An arginine stands beside a patch of hydrophobic side chains on bacterial dihydrofolate reductase, offering a positive charge in otherwise oily surroundings. This enzyme is the target of a helical minibinder of 84 residues. All structures and binding effects described here come from calculation rather than experiment.

Target sequence: MRISAIAAIDQRGVLGKNNTIPWHLPADLKYFKKITLNHAVVMGSKTYASIGKPLPHRTNIILSKNPKYSAEGCLVFSSPKESIDYAKNHGIEEFFVIGGAQIFKAFWPSITKIYLTKIDTIVEGGDTWFPSLGSEWTLTNSDCFTADEKNPYDYCFCEYIKHNG

Starting binder: DPDDAFFESMLRLLRYMRSEAPDYAEQFDRLIARIEALQRAGEGLPPLGLRAMRRFLERLARRDPEMEDFLEMFVVQFVQGSPD

Here is the predicted structure of the unmutated complex.
């Protein structure tokens, strides 16, 4: 089973500001669907409580330490290990970590592939960061686009693979 | 103001969706006006705005399956940028 992260960042690694994505880039939102569709996705319970709807055509996994937490249409686990063990035992081929920042951090030791959208901007006052990629990460694909009427930034869809020792 | 920035993120996304779905422009305009009113009403109201936006997008997707993409955009916008 592959454990992948999918995220978008500015030039400095900013992931978020004020509990949301700090840019408007519809192309990236469409890309997220394309990459994750028909796979498993994992997210935190605080964020899910605000939105209250599973992503269609995906296995939705929520992490919560609250033993009373439940969400219709979702699987709920109390730890990354429990969610990973479940996914392995149920034939899940790819497991997408979709955020937020604490969830990326919690799964970081297990992530072996990153789908990373790099947006050509610098967010003023960003408060949430994606983990730094060290030399163990290799860029394997990059697909770049210039700004247009609907997408007011230049951006690249990048893929990174982790080297195992 | 963090609450103002959060409301502005909701409004930017709603205005985009309105432009992509002109047949529903009046419905989007009513929701946008409601979110703007919540923003003017003061601090601590972004959860009400999220709930209103979610309910609207769910109703729209039930009527028109092509609008399911908007519900997905909403989820991604507020999940991926979260510190939690």
């Amino acid at each position: 089973m592959r454990i992948s992260a999918i995220a978008a960042i500015d030039q400095r690694g900013v992931l978020g500001k004020n509990n949301t994505i700090p840019w408007h880039l519809p192309a990236d939102l469409k890309y997220f669907k394309k990459i994750t569709l028909n796979h498993a996705v994992v997210m935190g319970s605080k964020t899910y409580a605000s939105i209250g709807k599973p992503l269609p055509h995906r296995t939705n996994i929520i992490l919560s330490k609250n033993p009373k937490y439940s969400a219709e249409g979702c699987l709920v686990f109390s730890s990354p290990k429990e969610s990973i063990d479940y996914a392995k035992n149920h034939g899940i081929e790819e497991f997408f970590v979709i955020g937020g920042a604490q969830i990326f951090k919690a799964f970081w030791p297990s992530i072996t592939k990153i789908y990373l959208t790099k947006i050509d901007t610098i967010v003023e006052g960003g408060d949430t960061w994606f983990p730094s990629l060290g030399s163990e990460w290799t860029l394997t694909n990059s697909d770049c686009f210039t700004a247009d009427e609907k997408n007011p930034y230049d951006y690249c869809f990048c893929e990174y693979i982790k080297h195992n020792g | 103001d963090p609450d103002d920035a959060f409301f502005e993120s909701m409004l930017r996304l709603l205005r985009y969706m309105r432009s992509e779905a002109p047949d529903y422009a009046e419905q989007f305009d009513r929701l946008i006006a409601r979110i703007e009113a919540l923003q003017r009403a003061g601090e601590g109201l972004p959860p009400l705005g999220l709930r209103a936006m979610r309910r609207f997008l769910e109703r729209l997707a039930r009527r028109d399956p092509e609008m399911e993409d908007f519900l997905e955009m909403f989820v991604v916008q507020f999940v991926q940028g979260s510190p939690d």

The binder's fourth helix lies against target L29, F32, I51 and L55, with its E72 pairing with that arginine, R58. Its C-terminal tail runs past target T47 and A101, and its first helix covers target T20, H24 and P26. Each step alters the template, the best design so far.

The first step combines S9A, in helix 1, with E66A, in helix 4. S9 grazes target T20 and I21, and E66 has no lasting contact. Predicted affinity is essentially unchanged, and the template stays. A9 still brushes target T20 and A66 touches nothing, so both original side chains seem dispensable.

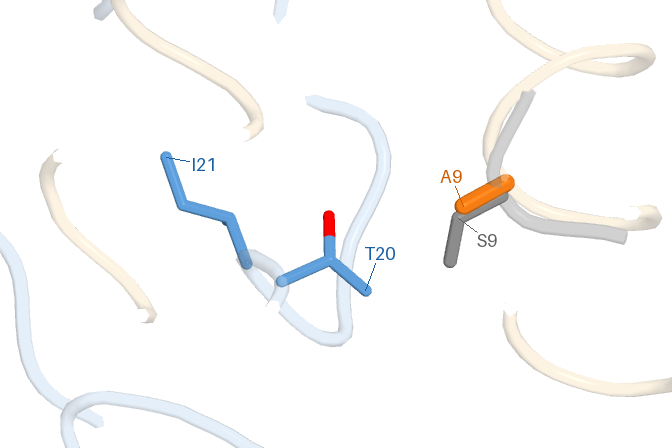
S9A beside target T20 and I21, with the old side chain gray, the new one orange and target residues blue. Each close-up shows one of several predicted models, with close polar atoms joined by dashes; only those that persist from model to model count as bonds in the text.

Next come F6A and V79I. F6, in helix 1, rests on target N19 and T20, while V79, at the end of helix 4, meets target M43, T47 and I98. Computed binding holds level, and neither substitution is kept. A6 loses contact, and I79 keeps the valine's partners. New contacts elsewhere, including a hydrogen bond from binder S9 to target T20, may offset the missing ring.

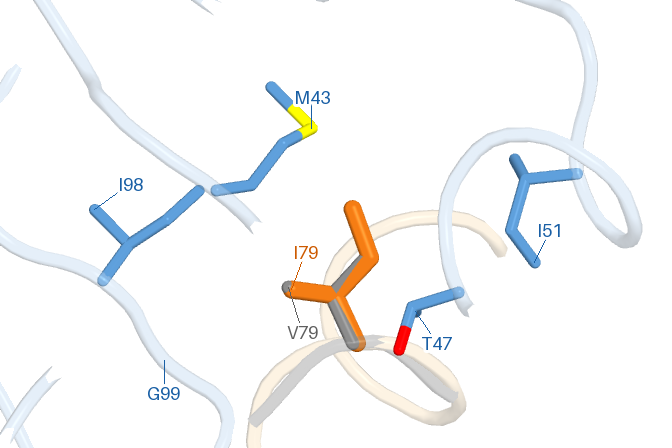
V79I among target M43, T47, I51 and I98.

R54H in helix 3 is tried with S82L and D84Q in the tail. R54 lies on target I51 and G52, S82 hydrogen-bonds to target T47, and D84 leans on target K46. The modelled interaction gets weaker. H54 retains the arginine's bond to the target I51 backbone and Q84 adds contacts, but L82 has no hydroxyl to offer T47. That loss is one plausible cause.

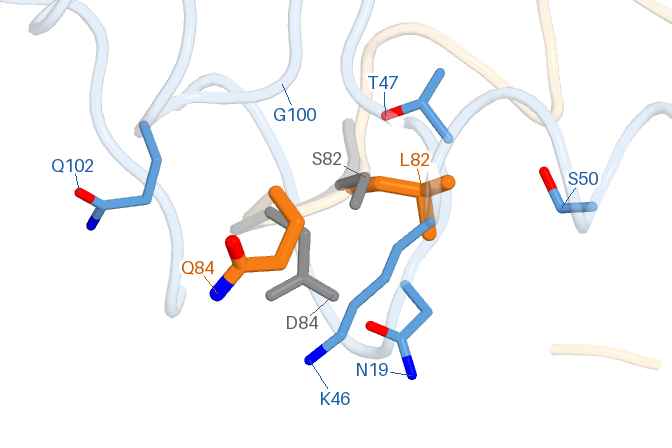
D84Q and S82L near target N19, K46, T47 and Q102.

The fourth step spans three helices with Y16V, E58R and V75I. Y16 covers target H24 and P26, E58 touches target K53, and V75 sits against target I51 and L55. Predicted affinity falls sharply. No reliable bound arrangement emerges, so there are no new contacts to read. Removing an aromatic ring and placing a positive charge near a lysine could both contribute.

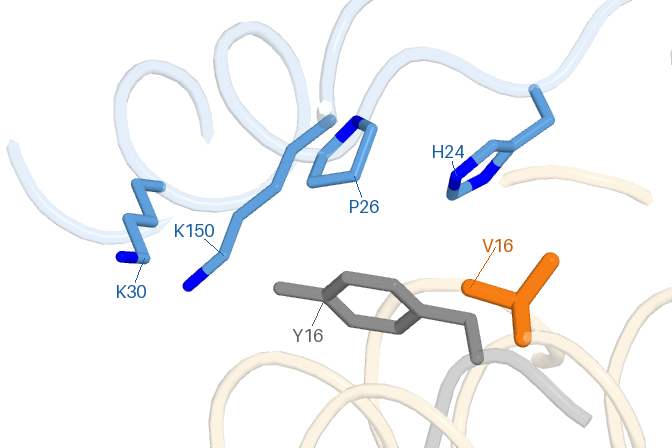
Y16V facing target H24, P26, K30 and K150.

A5S, F78A and S82N follow. A5 skims target N18 from helix 1, F78 rests on target T20 from helix 4, and S82 bonds to target T47. Computed binding goes down. S5 is as peripheral as the alanine, A78 only brushes target S50 and I51, and N82, though polar, fails to reproduce the serine's side-chain bond. Lost packing and lost hydrogen bonding may share the blame.

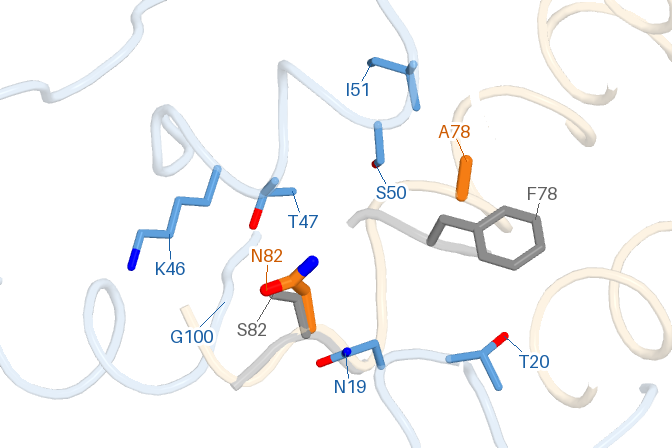
S82N and F78A around target T20, T47, S50 and I51.

The sixth step pairs Y16M with S82L, replacing the ring on target H24 and P26 and the hydroxyl on target T47. The pair is predicted to destabilize the complex severely. M16 reaches H24 but not P26, and L82 again touches T47 without a side-chain hydrogen bond. The drop exceeds that of the earlier step containing S82L, which suggests that the tyrosine matters.

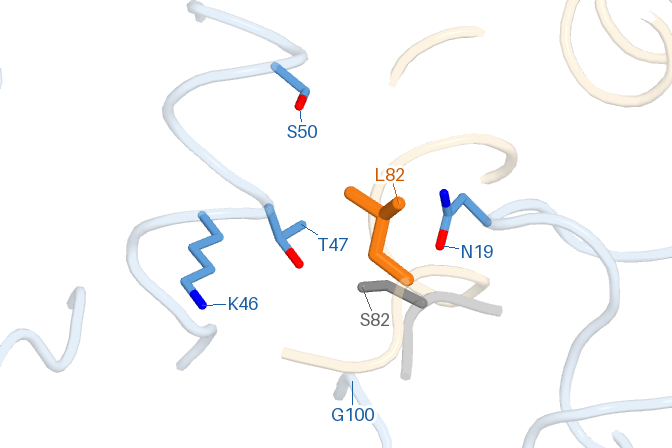
S82L beside target N19, K46 and T47.

R12T and D84Y alter helix 1 and the tail's tip. R12 lightly touches target P22 and H24, and D84 contacts target K46 and the G100 backbone. The modelled interaction is about as strong as before, so the template stands. T12 settles on H24, while Y84 keeps K46 but loses the backbone bond. Either these positions are tolerant or the small changes cancel.

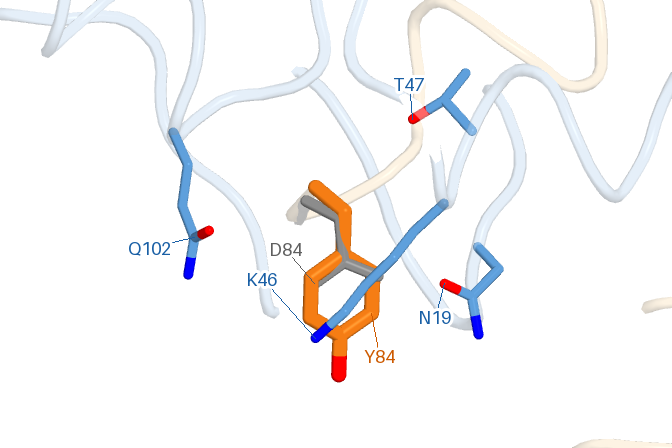
D84Y near target K46, T47 and Q102.

E68F, E72Q and S82V are introduced together. In helix 4, E68 touches target P56, and E72 lies along target K33, L55 and P56 while pairing with R58. S82 bonds to target T47. Predicted affinity falls steeply, and the binder finds no convincing placement. Glutamine cannot form a salt bridge and valine lacks a hydroxyl, so the loss of polar anchors is a reasonable guess.

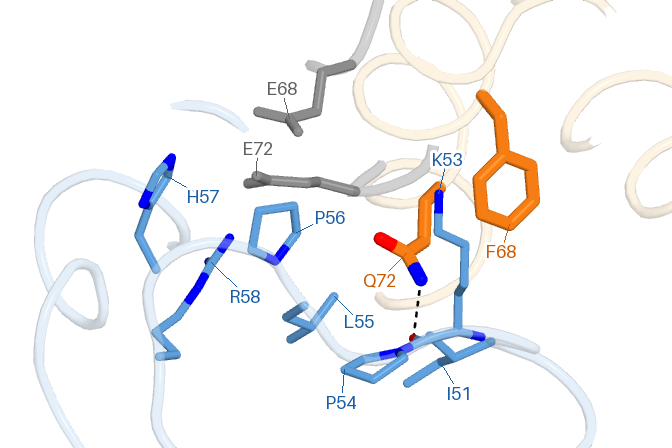
E72Q and E68F near target L55, P56, H57 and R58.

The ninth step joins E68F to A5M and F78R. The original residues touch target P56, N18 (faintly) and T20, respectively. Computed binding drops a long way. F68 stays on P56, M5 reaches target K17 and P22, and R78 meets target I51 and bonds to the N19 backbone. However, binder E58 and L71 both leave target K53. Swapping an acid for a ring and a ring for a base may suit this lysine-bearing surface poorly.

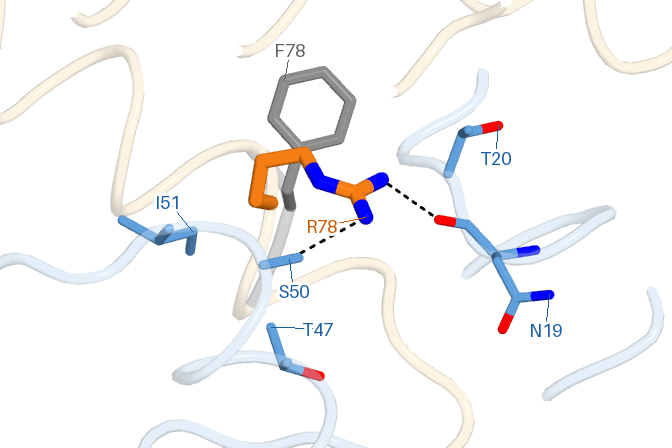
F78R among target N19, T20, S50 and I51.

E72D and V75L change neighbouring turns of helix 4. E72 spans target K33, L55, P56 and R58, and V75 contacts target I51 and L55. The modelled interaction gets stronger, and this design becomes the template. D72 gives up L55 and P56 yet preserves the salt bridge to R58, while L75 keeps the valine's partners. The charge seems to matter more than its reach, and leucine may fill the hydrophobic patch better, though the two effects cannot be separated.

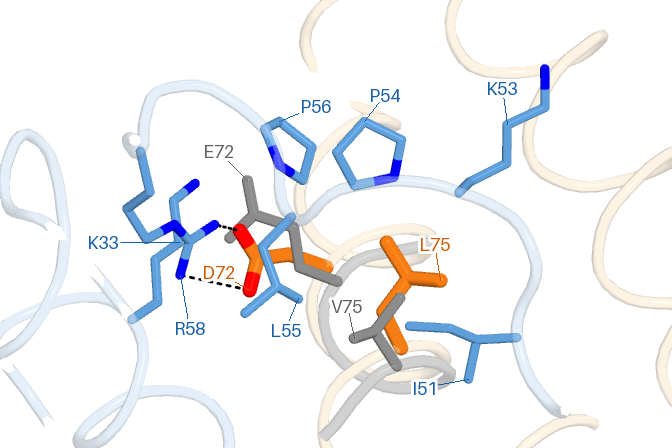
E72D and V75L against target K33, I51, L55 and R58.

A5D and A52V are tested on this new template. A5 grazes target N18, and A52, in helix 3, has no regular partner. Predicted affinity hardly moves, and both are set aside. D5 forms a salt bridge with target K17, while V52 remains out of contact. An ion pair at the interface's edge probably earns little because water competes for both charges.

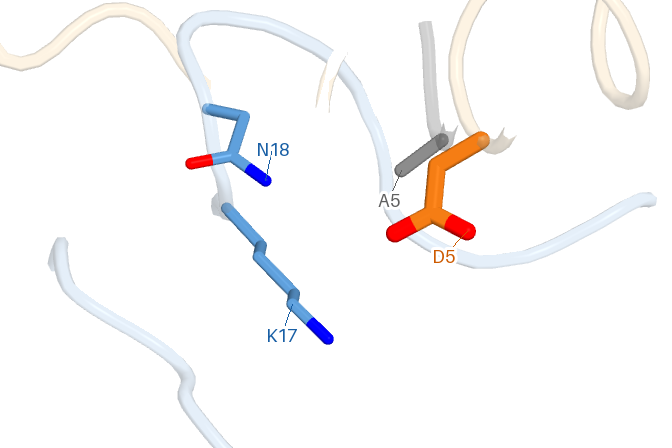
A5D beside target K17 and N18.

The twelfth step makes R54W and P83L. R54 bonds to the target I51 backbone and touches K53, while P83, in the tail, lies on target N19. The result is predicted to destabilize the complex. W54 covers I51 and K53 without that bond, and L83 reaches target T128 and bonds to N19 through its backbone. Binder Y16 also loses target K30 and K150. Added bulk apparently does not repay these losses or the proline's rigidity.

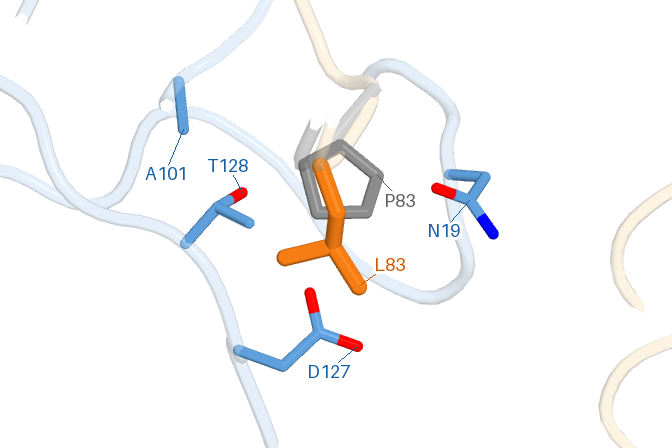
P83L near target N19, A101 and T128.

Y16W and L71F both enlarge side chains. Y16 now touches target H24, P26 and K150 and hydrogen-bonds to K30, whereas L71, in helix 4, has no persistent contact. Computed binding goes down heavily. F71 finds target K53, and W16 retains H24 and P26 but loses both lysines. Valine, methionine and tryptophan at position 16 all accompany large losses, suggesting that tyrosine's shape and hydroxyl suit the spot, although none is tested alone.

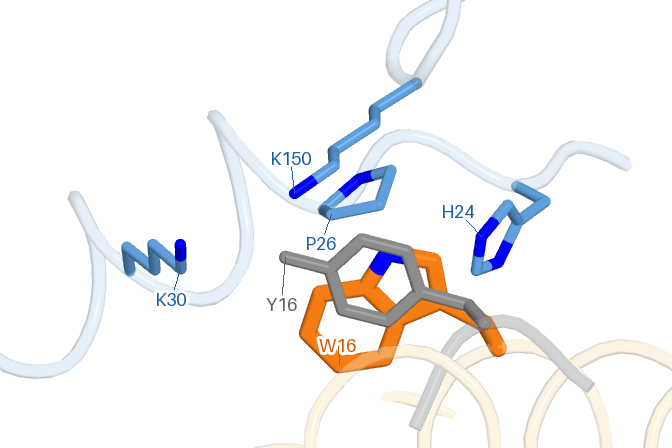
Y16W facing target H24, P26, K30 and K150.

R62E, V79I and Q80R come next. R62, in helix 3, is away from the target, and V79 touches target T47, I51 and I98. Q80, just past helix 4, lies between target I21 and F32 and bonds to the backbones of I6 and I98. Predicted affinity rises, and all three enter the template. E62 makes no contact, and I79 trades I98 for target L55. R80 surrenders the backbone bonds but forms a salt bridge with target D28. This sheltered ion pair is the likeliest source of the gain, since V79I appeared earlier in a neutral step.

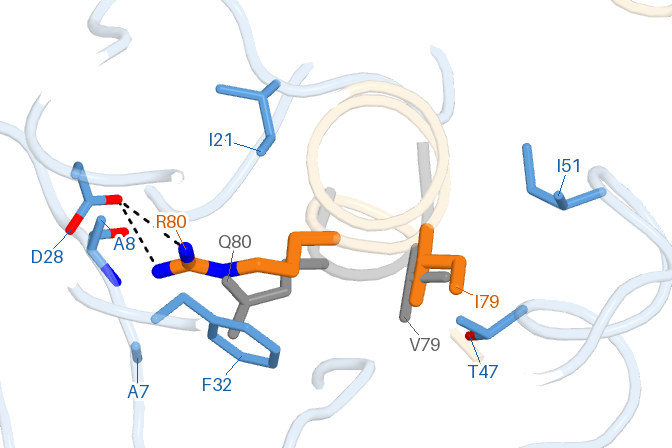
Q80R and V79I among target I21, D28, F32, T47 and I51.

The fifteenth step combines R12F, D72Q and F74A. R12 rests on target H24, D72 pairs with target R58, and F74, in helix 4, leans on target I51. The modelled interaction becomes much weaker. F12 adds target P152, but A74 touches nothing and Q72 holds R58 by only a hydrogen bond. Both designs with glutamine here fare badly, consistent with a need for negative charge.

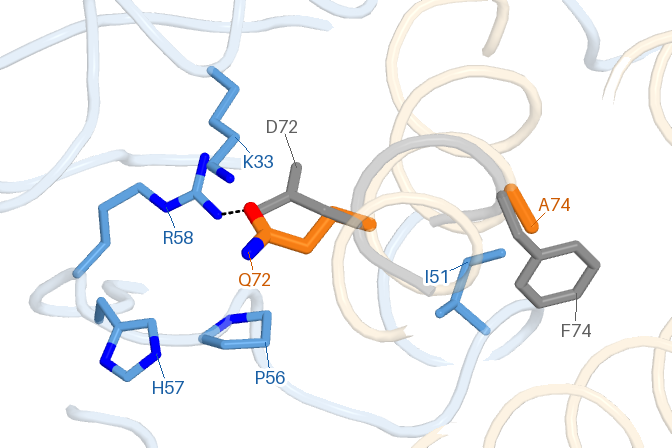
D72Q and F74A near target K33, I51 and R58.

L75V and Q77M both lie in helix 4. L75 contacts target I51, K53 and L55, while Q77 touches target I21 and L29 and bonds to the W23 backbone. Computed binding declines. V75 no longer reaches K53, and M77 keeps only I21. Methionine cannot replace an amide's hydrogen bond, and the shorter valine probably packs less fully.

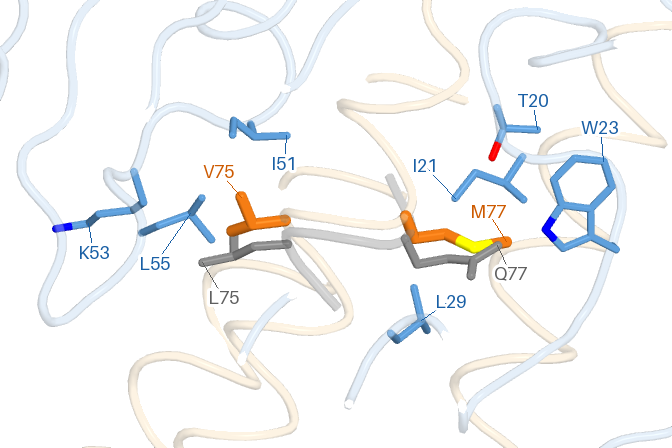
L75V and Q77M among target I21, W23, L29, I51 and L55.

R12F is then paired with its helix 1 neighbour L13V. R12 lies on target H24, and L13 just brushes target H24 and L29. Predicted affinity falls substantially. F12 keeps H24 and V13 loses touch, changes too small to explain the result. Phenylalanine may fit poorly where threonine appeared tolerated, which would also cloud the fifteenth step, or leucine may support the binder's own fold.

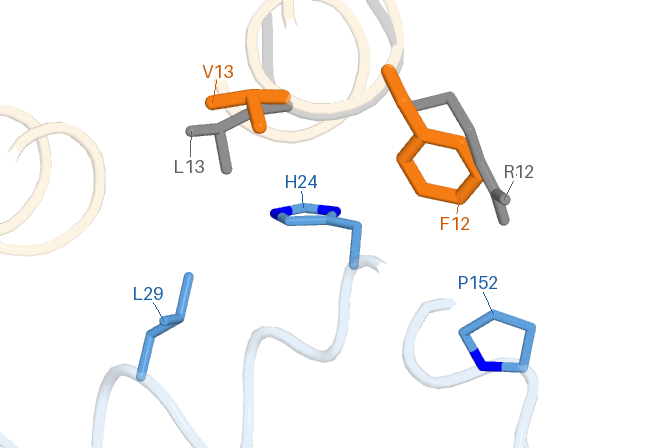
R12F and L13V near target H24, L29 and P152.

F6A and V76A each trim a side chain. F6 rests on target T20, and V76, in helix 4, presses on target L29 and F32. The pair is predicted to stabilize the complex and is carried forward. A6 has no contact, and A76 keeps only F32. The contacts offer no clear explanation, but F6A previously featured in a neutral step, so alanine at 76 may let the helix seat more comfortably.

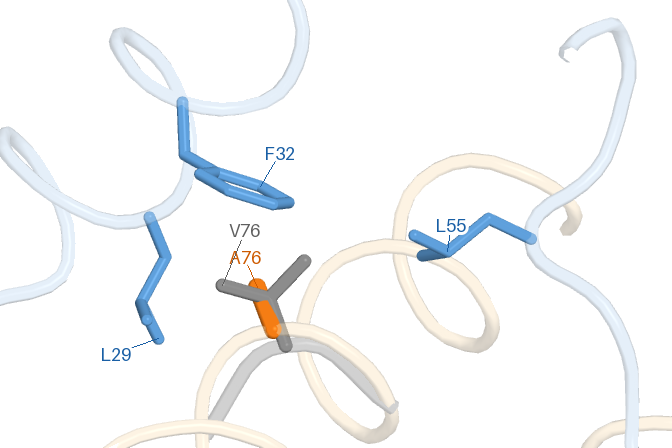
V76A beside target L29, F32 and L55.

This design is the best overall. It carries F6A, R62E, E72D, V75L, V76A, V79I and Q80R, and its predicted binding is far stronger than the starting binder's, with a confidently modelled interface.

Final binder: DPDDAAFESMLRLLRYMRSEAPDYAEQFDRLIARIEALQRAGEGLPPLGLRAMRRFLERLAERDPEMEDFLDMFLAQFIRGSPD

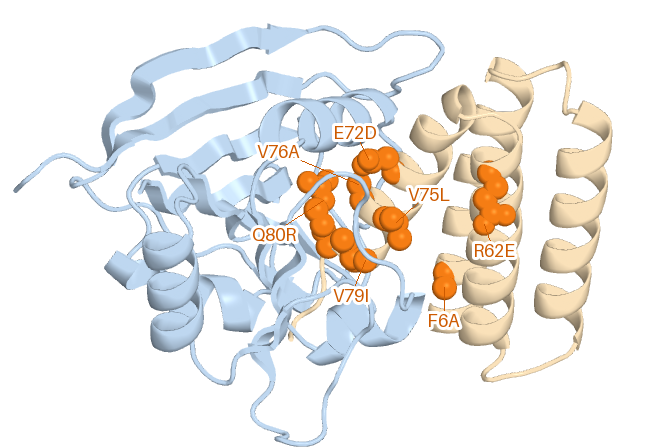
The final complex, with the target pale blue, the binder pale orange and side chains that differ from the start as orange spheres.

For this target, the predictions favor a binder anchored by helix 4 and its tail, with an acid at position 72 facing target R58 and an arginine at 80 reaching target D28. Around these charges they favor hydrophobic side chains of fitted size: leucine at 75 and isoleucine at 79 against target I51 and L55, phenylalanines at 74 and 78 beside I51, and a small alanine at 76 against target F32. Glutamine at 77, serine at 82 and tyrosine at 16 supply hydrogen bonds to the target's W23 backbone, T47 and K30.

The predictions argue against neutralizing position 72, replacing those hydrogen-bonding residues, or putting phenylalanine at 12 or 68, although each inference rests on combined substitutions. Extra contacts at the margins, as at position 5, bring little predicted benefit.